The target is Cyclic-phosphate processing Receiver domain-containing protein.

Target sequence: MKKLIVWLDDLRDPSNYGLPDAVWLKNSSEFMDFINDKGKLYRRVSEWHMDNDLGEVFEGYDCLSMLEEKFVFGKPPVVDNVKIFVHTSNPSAARKFMLAADSFKKFGIEIKQNIY

Starting nanobody, numbered sequentially along its chain: EVQLVESGGGLVQPGGSLRLSCAASGFTISGYYMSWVRQAPGKGLEWIGRIYLLGGTLYNPSLKSLVTISRDNSKNTLYLQMNSLRAEDTATYYCAKDKFALLALQTGFDGLDYWGQGTTVTVSS

A model of the two together, with the target as the first chain:
């Protein structure tokens, strides 16, 4: 089964960070389309790379909340050792992501800060 | 400017049903968590349920079989359907825009950003 890597960032190209095959999602609308795919691709993602500032009203944290909603009301991941990497250096934004860690832990998902 | 206006309250007999509406202006309700809460005379606030960004719902376990939360994005309106009403459901009902709740399957509420003036439901035998 092929594992996917998702990169949610409006400006930074994942190929410049060693992840040329990552699914590059540039805004909340693309993120919503991805997690609502009828093939349930979100369940195959082993790494979620998420920036908070998307240049729009919706932030990466809102996308994290939508992802949690998919796991809670839909289906859990089908891959093991799923990680969420938070790319923001903003301490307030990073704290919001880390407060969700206990909820995601229940699905076998670890949230980590990863500053580039 | 954010405003929430509840309506649809009134007198209903035990066993009856009622649908409350919450008209929102100044923001798009589908972009936010939205909650219903109620306050019976002389009592504290009781959380009824929440609708999430993708339309998932979570309810107070004691009310889960009696209530349904929905929304109509074209009307920017939140709804609370209540069935099999009892005298203890007499209360003022409020809709609220959640400030920013952690999803975490948290029943209850952890800080409401805005809420309306409420609509009163009286269940009288």
């Amino acid at each position: 089964m092929k594992k996917l890597i998702v990169w949610l960032d409006d400006l930074r190209d994942p190929s410049n960070y060693g992840l040329p095959d990552a699914v590059w999602l540039k805004n909340s609308s693309e993120f919503m389309d991805f997690i609502n795919d009828k093939g349930k691709l979100y369940r195959r993602v082993s790494e979620w790379h998420m920036d908070n500032d998307l240049g729009e009203v919706f932030e990466g944290y809102d996308c994290l909340s939508m992802l949690e909603e998919k796991f809670v009301f839909g289906k859990p991941p089908v891959v093991d050792n799923v990680k969420i990497f938070v790319h923001t250096s903003n301490p307030s934004a990073a704290r919001k992501f880390m407060l969700a860690a206990d909820s995601f832990k229940k699905f076998g998902i670890e949230i980590k800060q990863n500053i580039y | 400017e954010v405003q929430l206006v509840e309506s649809g309250g009134g007198l209903v007999q035990p066993g009856g049903s009622l649908r409350l509406s919450c008209a929102a202006s100044g923001f798009t309700i589908s972009g936010y968590y939205m909650s219903w809460v109620r306050q019976a005379p002389g009592k504290g606030l009781e959380w009824i349920g929440r609708i999430y960004l993708l339309g998932g719902t979570l309810y107070n376990p004691s009310l889960k079989s009696l209530v349904t939360i929905s929304r109509d994005n074209s009307k920017n309106t939140l709804y609370l359907q209540m069935n099999s009403l009892r005298a203890e459901d007499t209360a003022t009902y409020y809709c609220a825009k959640d400030k920013f709740a952690l999803l975490a399957l948290q029943t209850g509420f952890d800080g409401l950003d805005y809420w309306g003036q409420g609509t009163t439901v009286t269940v009288s035998s």

Every structure and outcome here comes from computation rather than measurement.

How is predicted binding affected by G31K? Positively. The binder's Gly31, in CDR1, only grazes target Phe58. Lysine reaches much farther across the target, lying against Phe58 and Asp62, hydrogen-bonding to the Val57 backbone and forming a salt bridge with Asp62. A long, positively tipped side chain seems well matched to an aromatic ring beside an acid. This mutant becomes the running best.

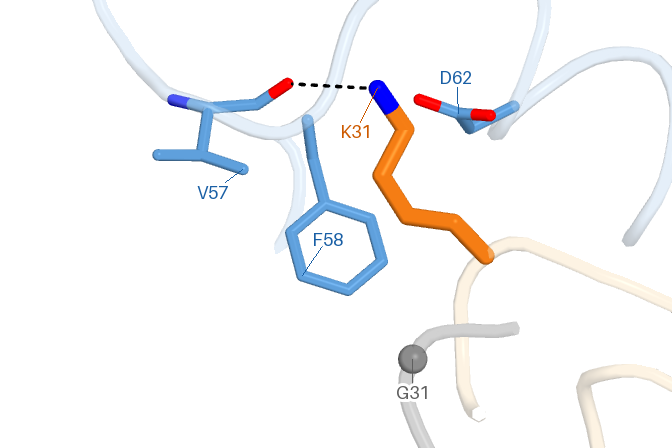
G31K beside target Val57, Phe58 and Asp62, with the old side chain gray, the new one orange and target residues blue. Only one of the repeated predictions is pictured each time, with dashes for its possible hydrogen bonds; some don't hold up in repeat predictions, and the text doesn't count them.

In what direction, if any, would L102I move predicted binding? Neither; it stays about level. In CDR3, Leu102 rests against target Tyr61, Leu64, Ser65 and Ala100. Isoleucine keeps Tyr61 and Ala100 but trades the others for Leu99, apparently an even exchange between similar hydrophobic side chains. The running best keeps leucine.

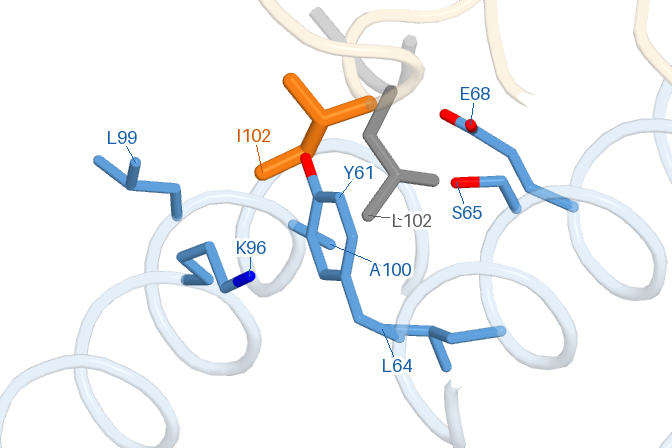
L102I among target residues including Tyr61, Leu64, Ser65, Leu99 and Ala100.

Is K31S estimated to strengthen, weaken or preserve binding? It weakens it greatly, by this estimate. Serine still meets target Phe58, but the bonds to Val57 and Asp62 disappear and the binder shifts position. Short and uncharged, serine probably cannot reach the partners that anchor CDR1. Lysine stays.

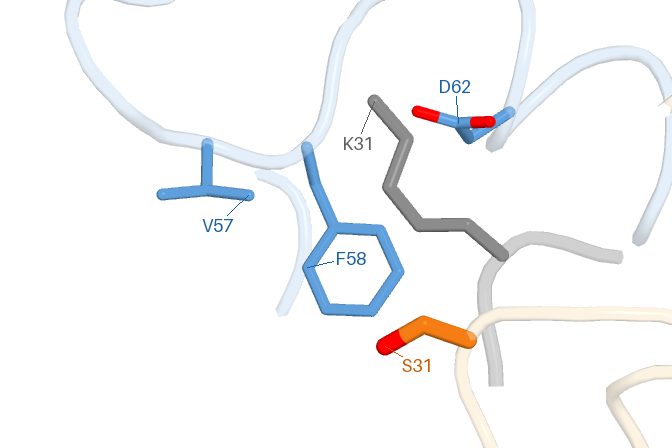
K31S beside target Val57, Phe58 and Asp62.

Does S30F make the binder bind better? Yes, predicted binding goes up. Ser30 in CDR1 hardly reaches target Phe58, whereas phenylalanine settles against this loop residue, plausibly burying more nonpolar surface between the rings. Elsewhere, binder Ala104 gains contact with target Glu68. S30F joins G31K in the running best.

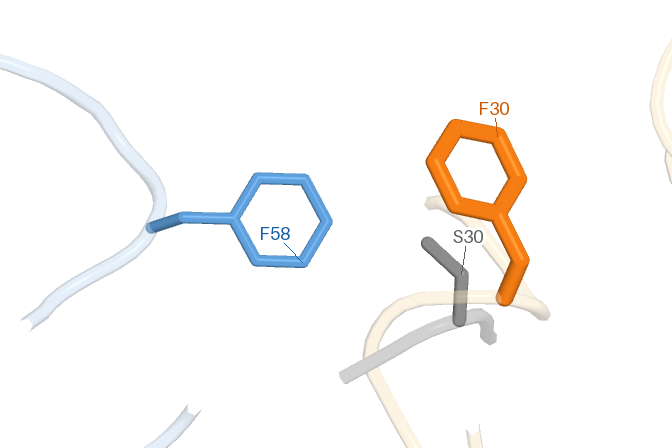
S30F next to target Phe58.

If we make L54R, do we lose affinity? Yes, predicted affinity falls sharply. Leu54 in CDR2 nestles against Met66, Glu69 and Lys70 on a target helix, and its backbone hydrogen-bonds to Glu69. The arginine mutant cannot be placed reliably, so its contacts are unknown. A long, charged side chain may fit poorly where leucine sits, and the substitution is dropped.

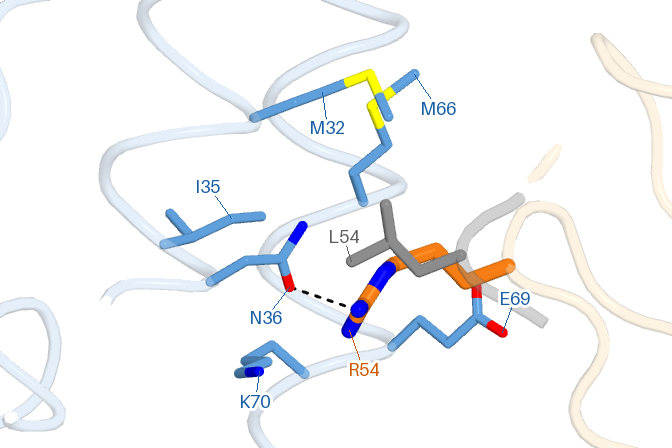
L54R with target residues including Met66, Glu69 and Lys70.

How does T57W affect modelled binding? Negatively. Whether threonine or tryptophan, this CDR2 residue only skims target Phe73. The differences appear in CDR3: binder Leu102 trades target Leu64 and Ser65 for Leu99, binder Leu103 gains target Glu68 and Val72, and binder Ala104 loses its packing against Glu68. These mixed changes do not clearly explain the decline. Threonine stays.

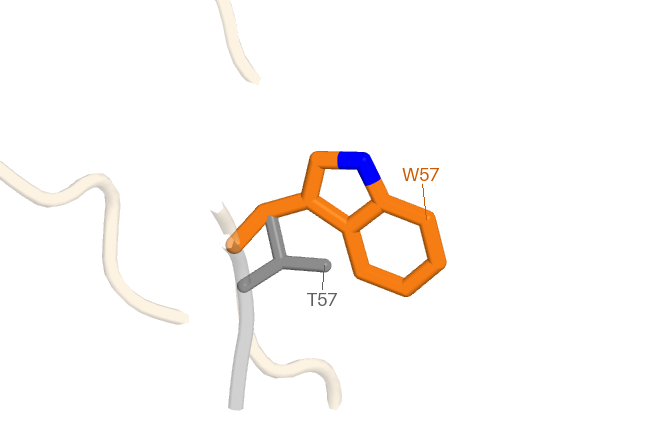
T57W, with no target residue near enough to be drawn.

Which way, if any, would A101M move computed binding? No real direction; it stays put. Ala101 in CDR3 brushes target Tyr61, while methionine leans on that ring and makes a backbone hydrogen bond to target Ser65. The added contacts bring no clear benefit, perhaps because ordering a flexible side chain has a cost. Alanine is retained.

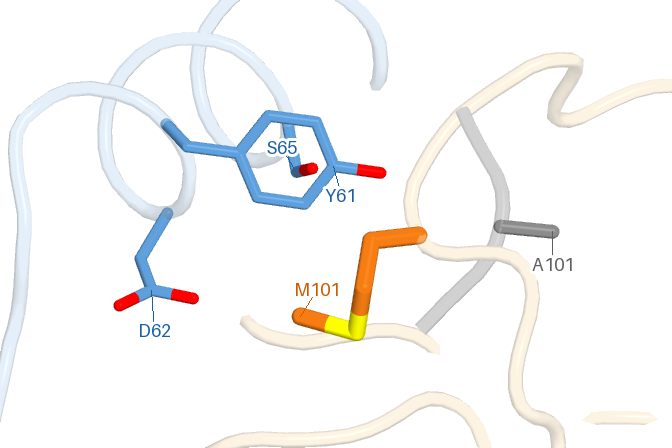
A101M near target Tyr61, Asp62 and Ser65.

What is the best estimate for K31N: stronger, weaker or unchanged binding? Much weaker, by this estimate. Asparagine keeps contact with target Phe58 but loses Val57 and the Asp62 salt bridge, and binder Leu54 parts from target Lys70. As with serine, a neutral polar group seems a poor replacement for lysine's reach and charge. The running best is unchanged.

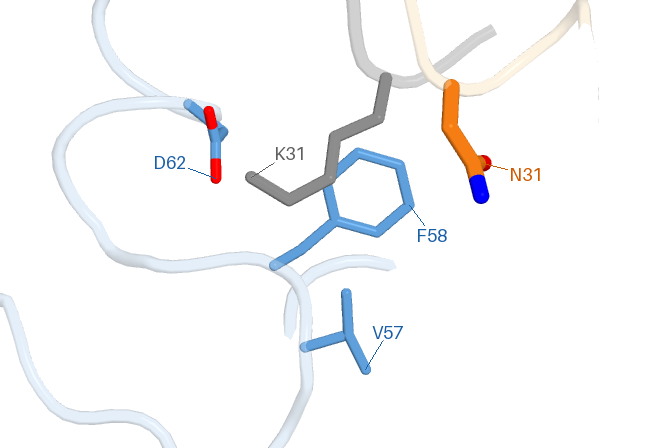
K31N beside target Val57, Phe58 and Asp62.

Does L54M improve binding to the target? No, it is predicted to bind worse. Methionine preserves leucine's contacts with target Met66, Glu69 and Lys70 and even adds Ile35, although binder Leu102 loses target Leu64. The contacts alone do not account for the result; leucine's compact, branched shape may simply fit better. Leucine stays.

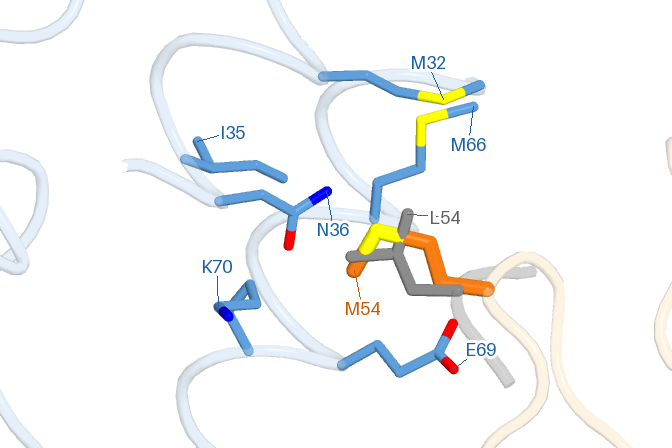
L54M with target residues including Ile35, Met66, Glu69 and Lys70.

If we make F100T, does affinity suffer? No, predicted affinity is roughly kept. The binder's Phe100, in CDR3, lies against target Tyr61, whereas threonine finds no lasting partner. Binder Ala101 now packs against Tyr61 and hydrogen-bonds to it through the backbone, while binder Leu102 loses target Tyr61, Leu64 and Ser65. The loop appears able to compensate for the missing ring, but the substitution is not carried forward.

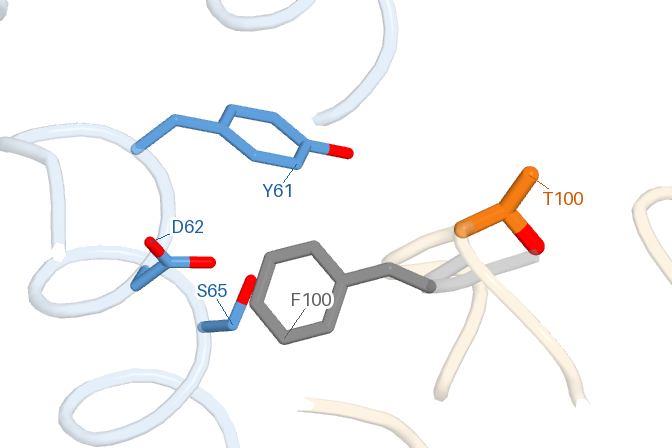
F100T near target Tyr61, Asp62 and Ser65.

How is expected binding affected by L54Y? Very negatively. Leucine's seat against target Met66, Glu69 and Lys70 gives way to a complex too uncertain to interpret. Tyrosine's broad, rigid ring may crowd the site, which, given arginine and methionine, seems selective for shape as well as hydrophobicity. The binder keeps Leu54.

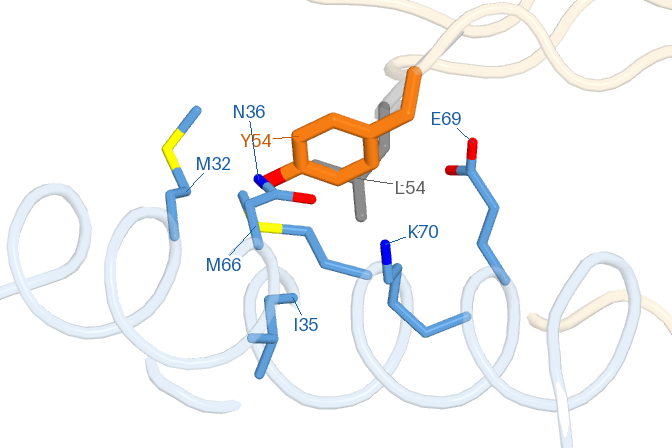
L54Y with target residues including Met32, Met66, Glu69 and Lys70.

In what direction, if any, would G56S move predicted binding? Upward. Gly56 in CDR2 offers target Glu69 only a backbone hydrogen bond. Serine keeps it, adds another from its hydroxyl and fits against target Glu69 and Phe73, which probably secures the loop. Binder Leu58 also reaches Phe73, and the backbone of binder Ala101 bonds to target Tyr61, though binder Leu102 loses target Leu64 and Ser65. G56S enters the running best.

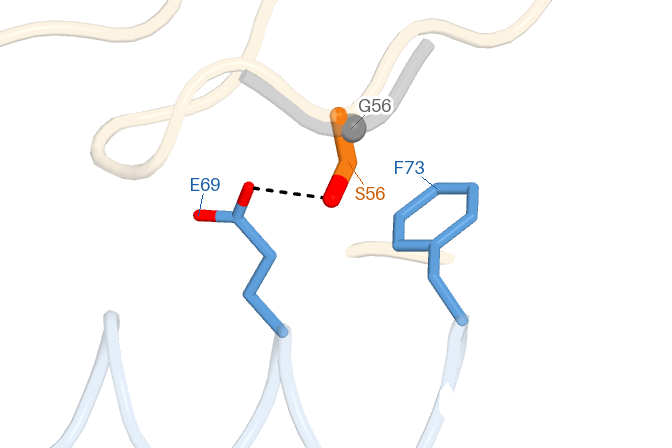
G56S beside target Glu69 and Phe73.

With Ser56 now in the binder, would K31N strengthen, weaken or preserve binding? It weakens it, by this estimate. Asparagine again holds only target Phe58, giving up Val57 and the Asp62 salt bridge, and binder Leu53 also loses Asp62. The penalty is smaller than before, possibly because Ser56 steadies the interface, but lysine stays.

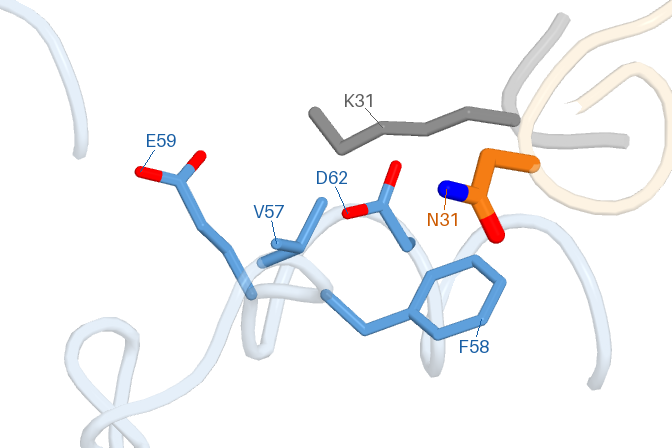
K31N near target Val57, Phe58, Glu59 and Asp62.

Does S56W make for a tighter binder? No, modelled binding is worse. Tryptophan retains contact with target Phe73 but forfeits serine's hydrogen bonds to Glu69, and binder Gly55 loses its own bond to that acid. Binder Lys31 and Leu53 also part from target Val57 and Asp62, respectively. The bulky ring likely disturbs the CDR2 turn, outweighing new contacts from binder Leu103 to target Glu68, Val72 and Phe73. Serine is retained.

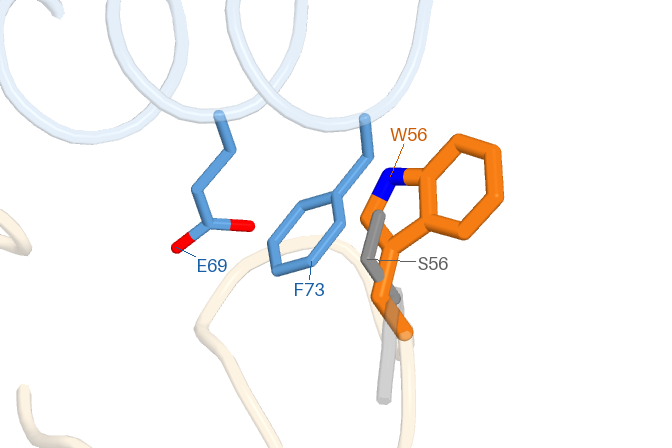
S56W beside target Glu69 and Phe73.

If we make K31W, do we lose affinity? Yes, computed affinity falls. Tryptophan lies against target Phe58 and Met66, and binder Phe30 gains target Met32. However, contact with target Val57 and the Asp62 salt bridge are gone, and binder Leu53 loses Asp62 too. Extra nonpolar contact seems to repay only part of the loss, so lysine remains.

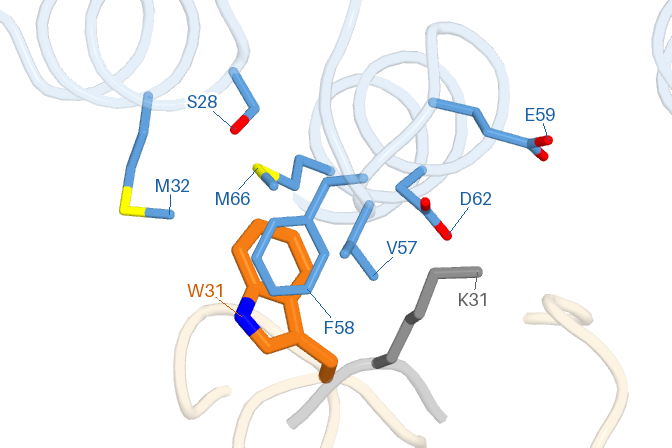
K31W among target residues including Met32, Val57, Phe58, Asp62 and Met66.

How does K31D affect predicted binding? Negatively, and by a wide margin. Aspartate touches only target Phe58, and neither it nor binder Leu53 contacts target Asp62. Besides removing the salt bridge, the substitution puts a negative charge near target Asp62 and Glu59, so attraction probably turns into repulsion. The running best keeps Lys31.

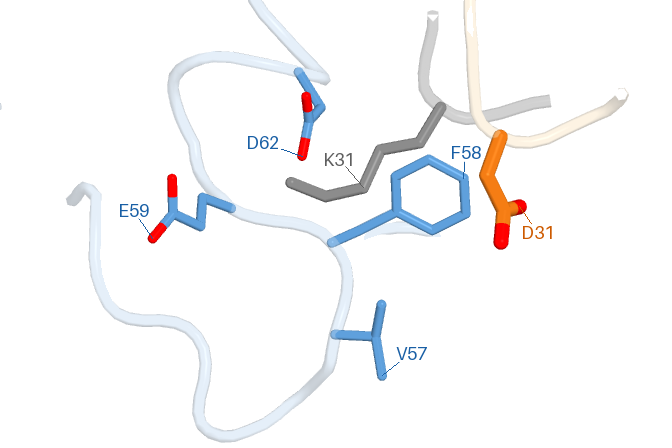
K31D near target Val57, Phe58, Glu59 and Asp62.

Which way, if any, would Y33K move modelled binding? Downward. In the running best, Tyr33 of CDR1 makes only glancing contact with target Ser65 and Glu68. Lysine forms a salt bridge with Glu68, and binder Ala101 gains packing against target Tyr61, but binder Leu58 loses target Phe73. These contacts leave the decline largely unexplained; the tyrosine ring may help support the binder's own loops. Tyrosine stays.

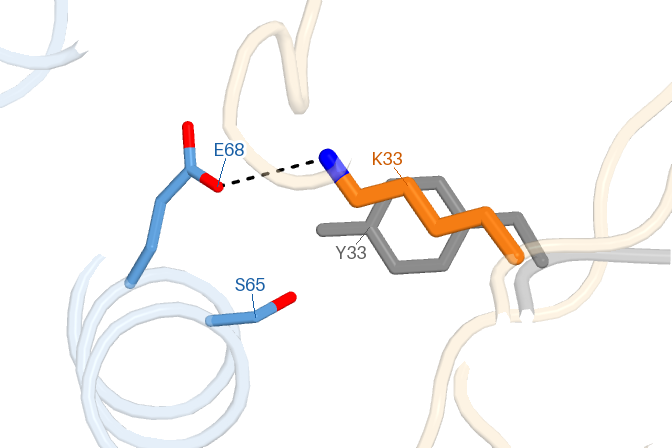
Y33K beside target Ser65 and Glu68.

The best design overall carries S30F, G31K and G56S. It is predicted to bind far better than the starting nanobody, and its interface is modelled with confidence.

Final sequence: EVQLVESGGGLVQPGGSLRLSCAASGFTIFKYYMSWVRQAPGKGLEWIGRIYLLGSTLYNPSLKSLVTISRDNSKNTLYLQMNSLRAEDTATYYCAKDKFALLALQTGFDGLDYWGQGTTVTVSS

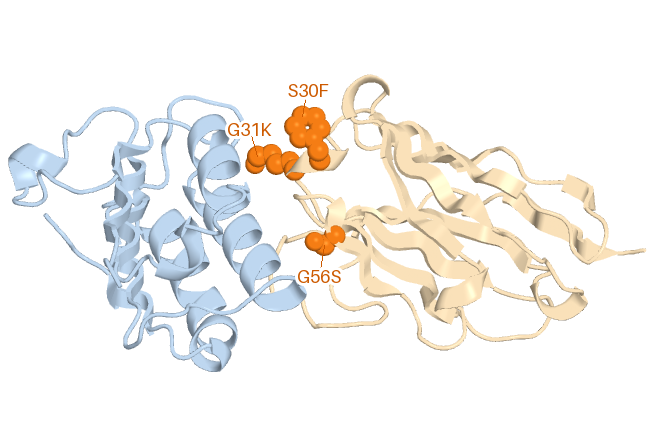
The whole final complex, with the target pale blue, the binder pale orange and the side chains from S30F, G31K and G56S as orange spheres.

Against this target, the predictions favor a binder anchored through CDR1 and CDR2. In CDR1, they favor an aromatic ring at position 30 against target Phe58, and lysine at 31 to lie along target Val57 and Phe58 and pair with Asp62. In CDR2, the backbone of positions 53 to 56 hydrogen-bonds to target Glu69, while binder Tyr52 and Leu58 cover target Phe73. Leucine is preferred at 54, against target Met66 and Lys70, and a small hydrogen-bond donor, serine, at 56. CDR3 adds contacts around target Tyr61, Glu68 and Val72, and tolerates the substitutions tried at positions 100 to 102 without gaining from them.

The predictions disfavor neutral or acidic replacements at binder position 31, longer or bulkier side chains at 54, tryptophan at 56 or 57, and lysine in place of Tyr33, even when such substitutions add new contacts.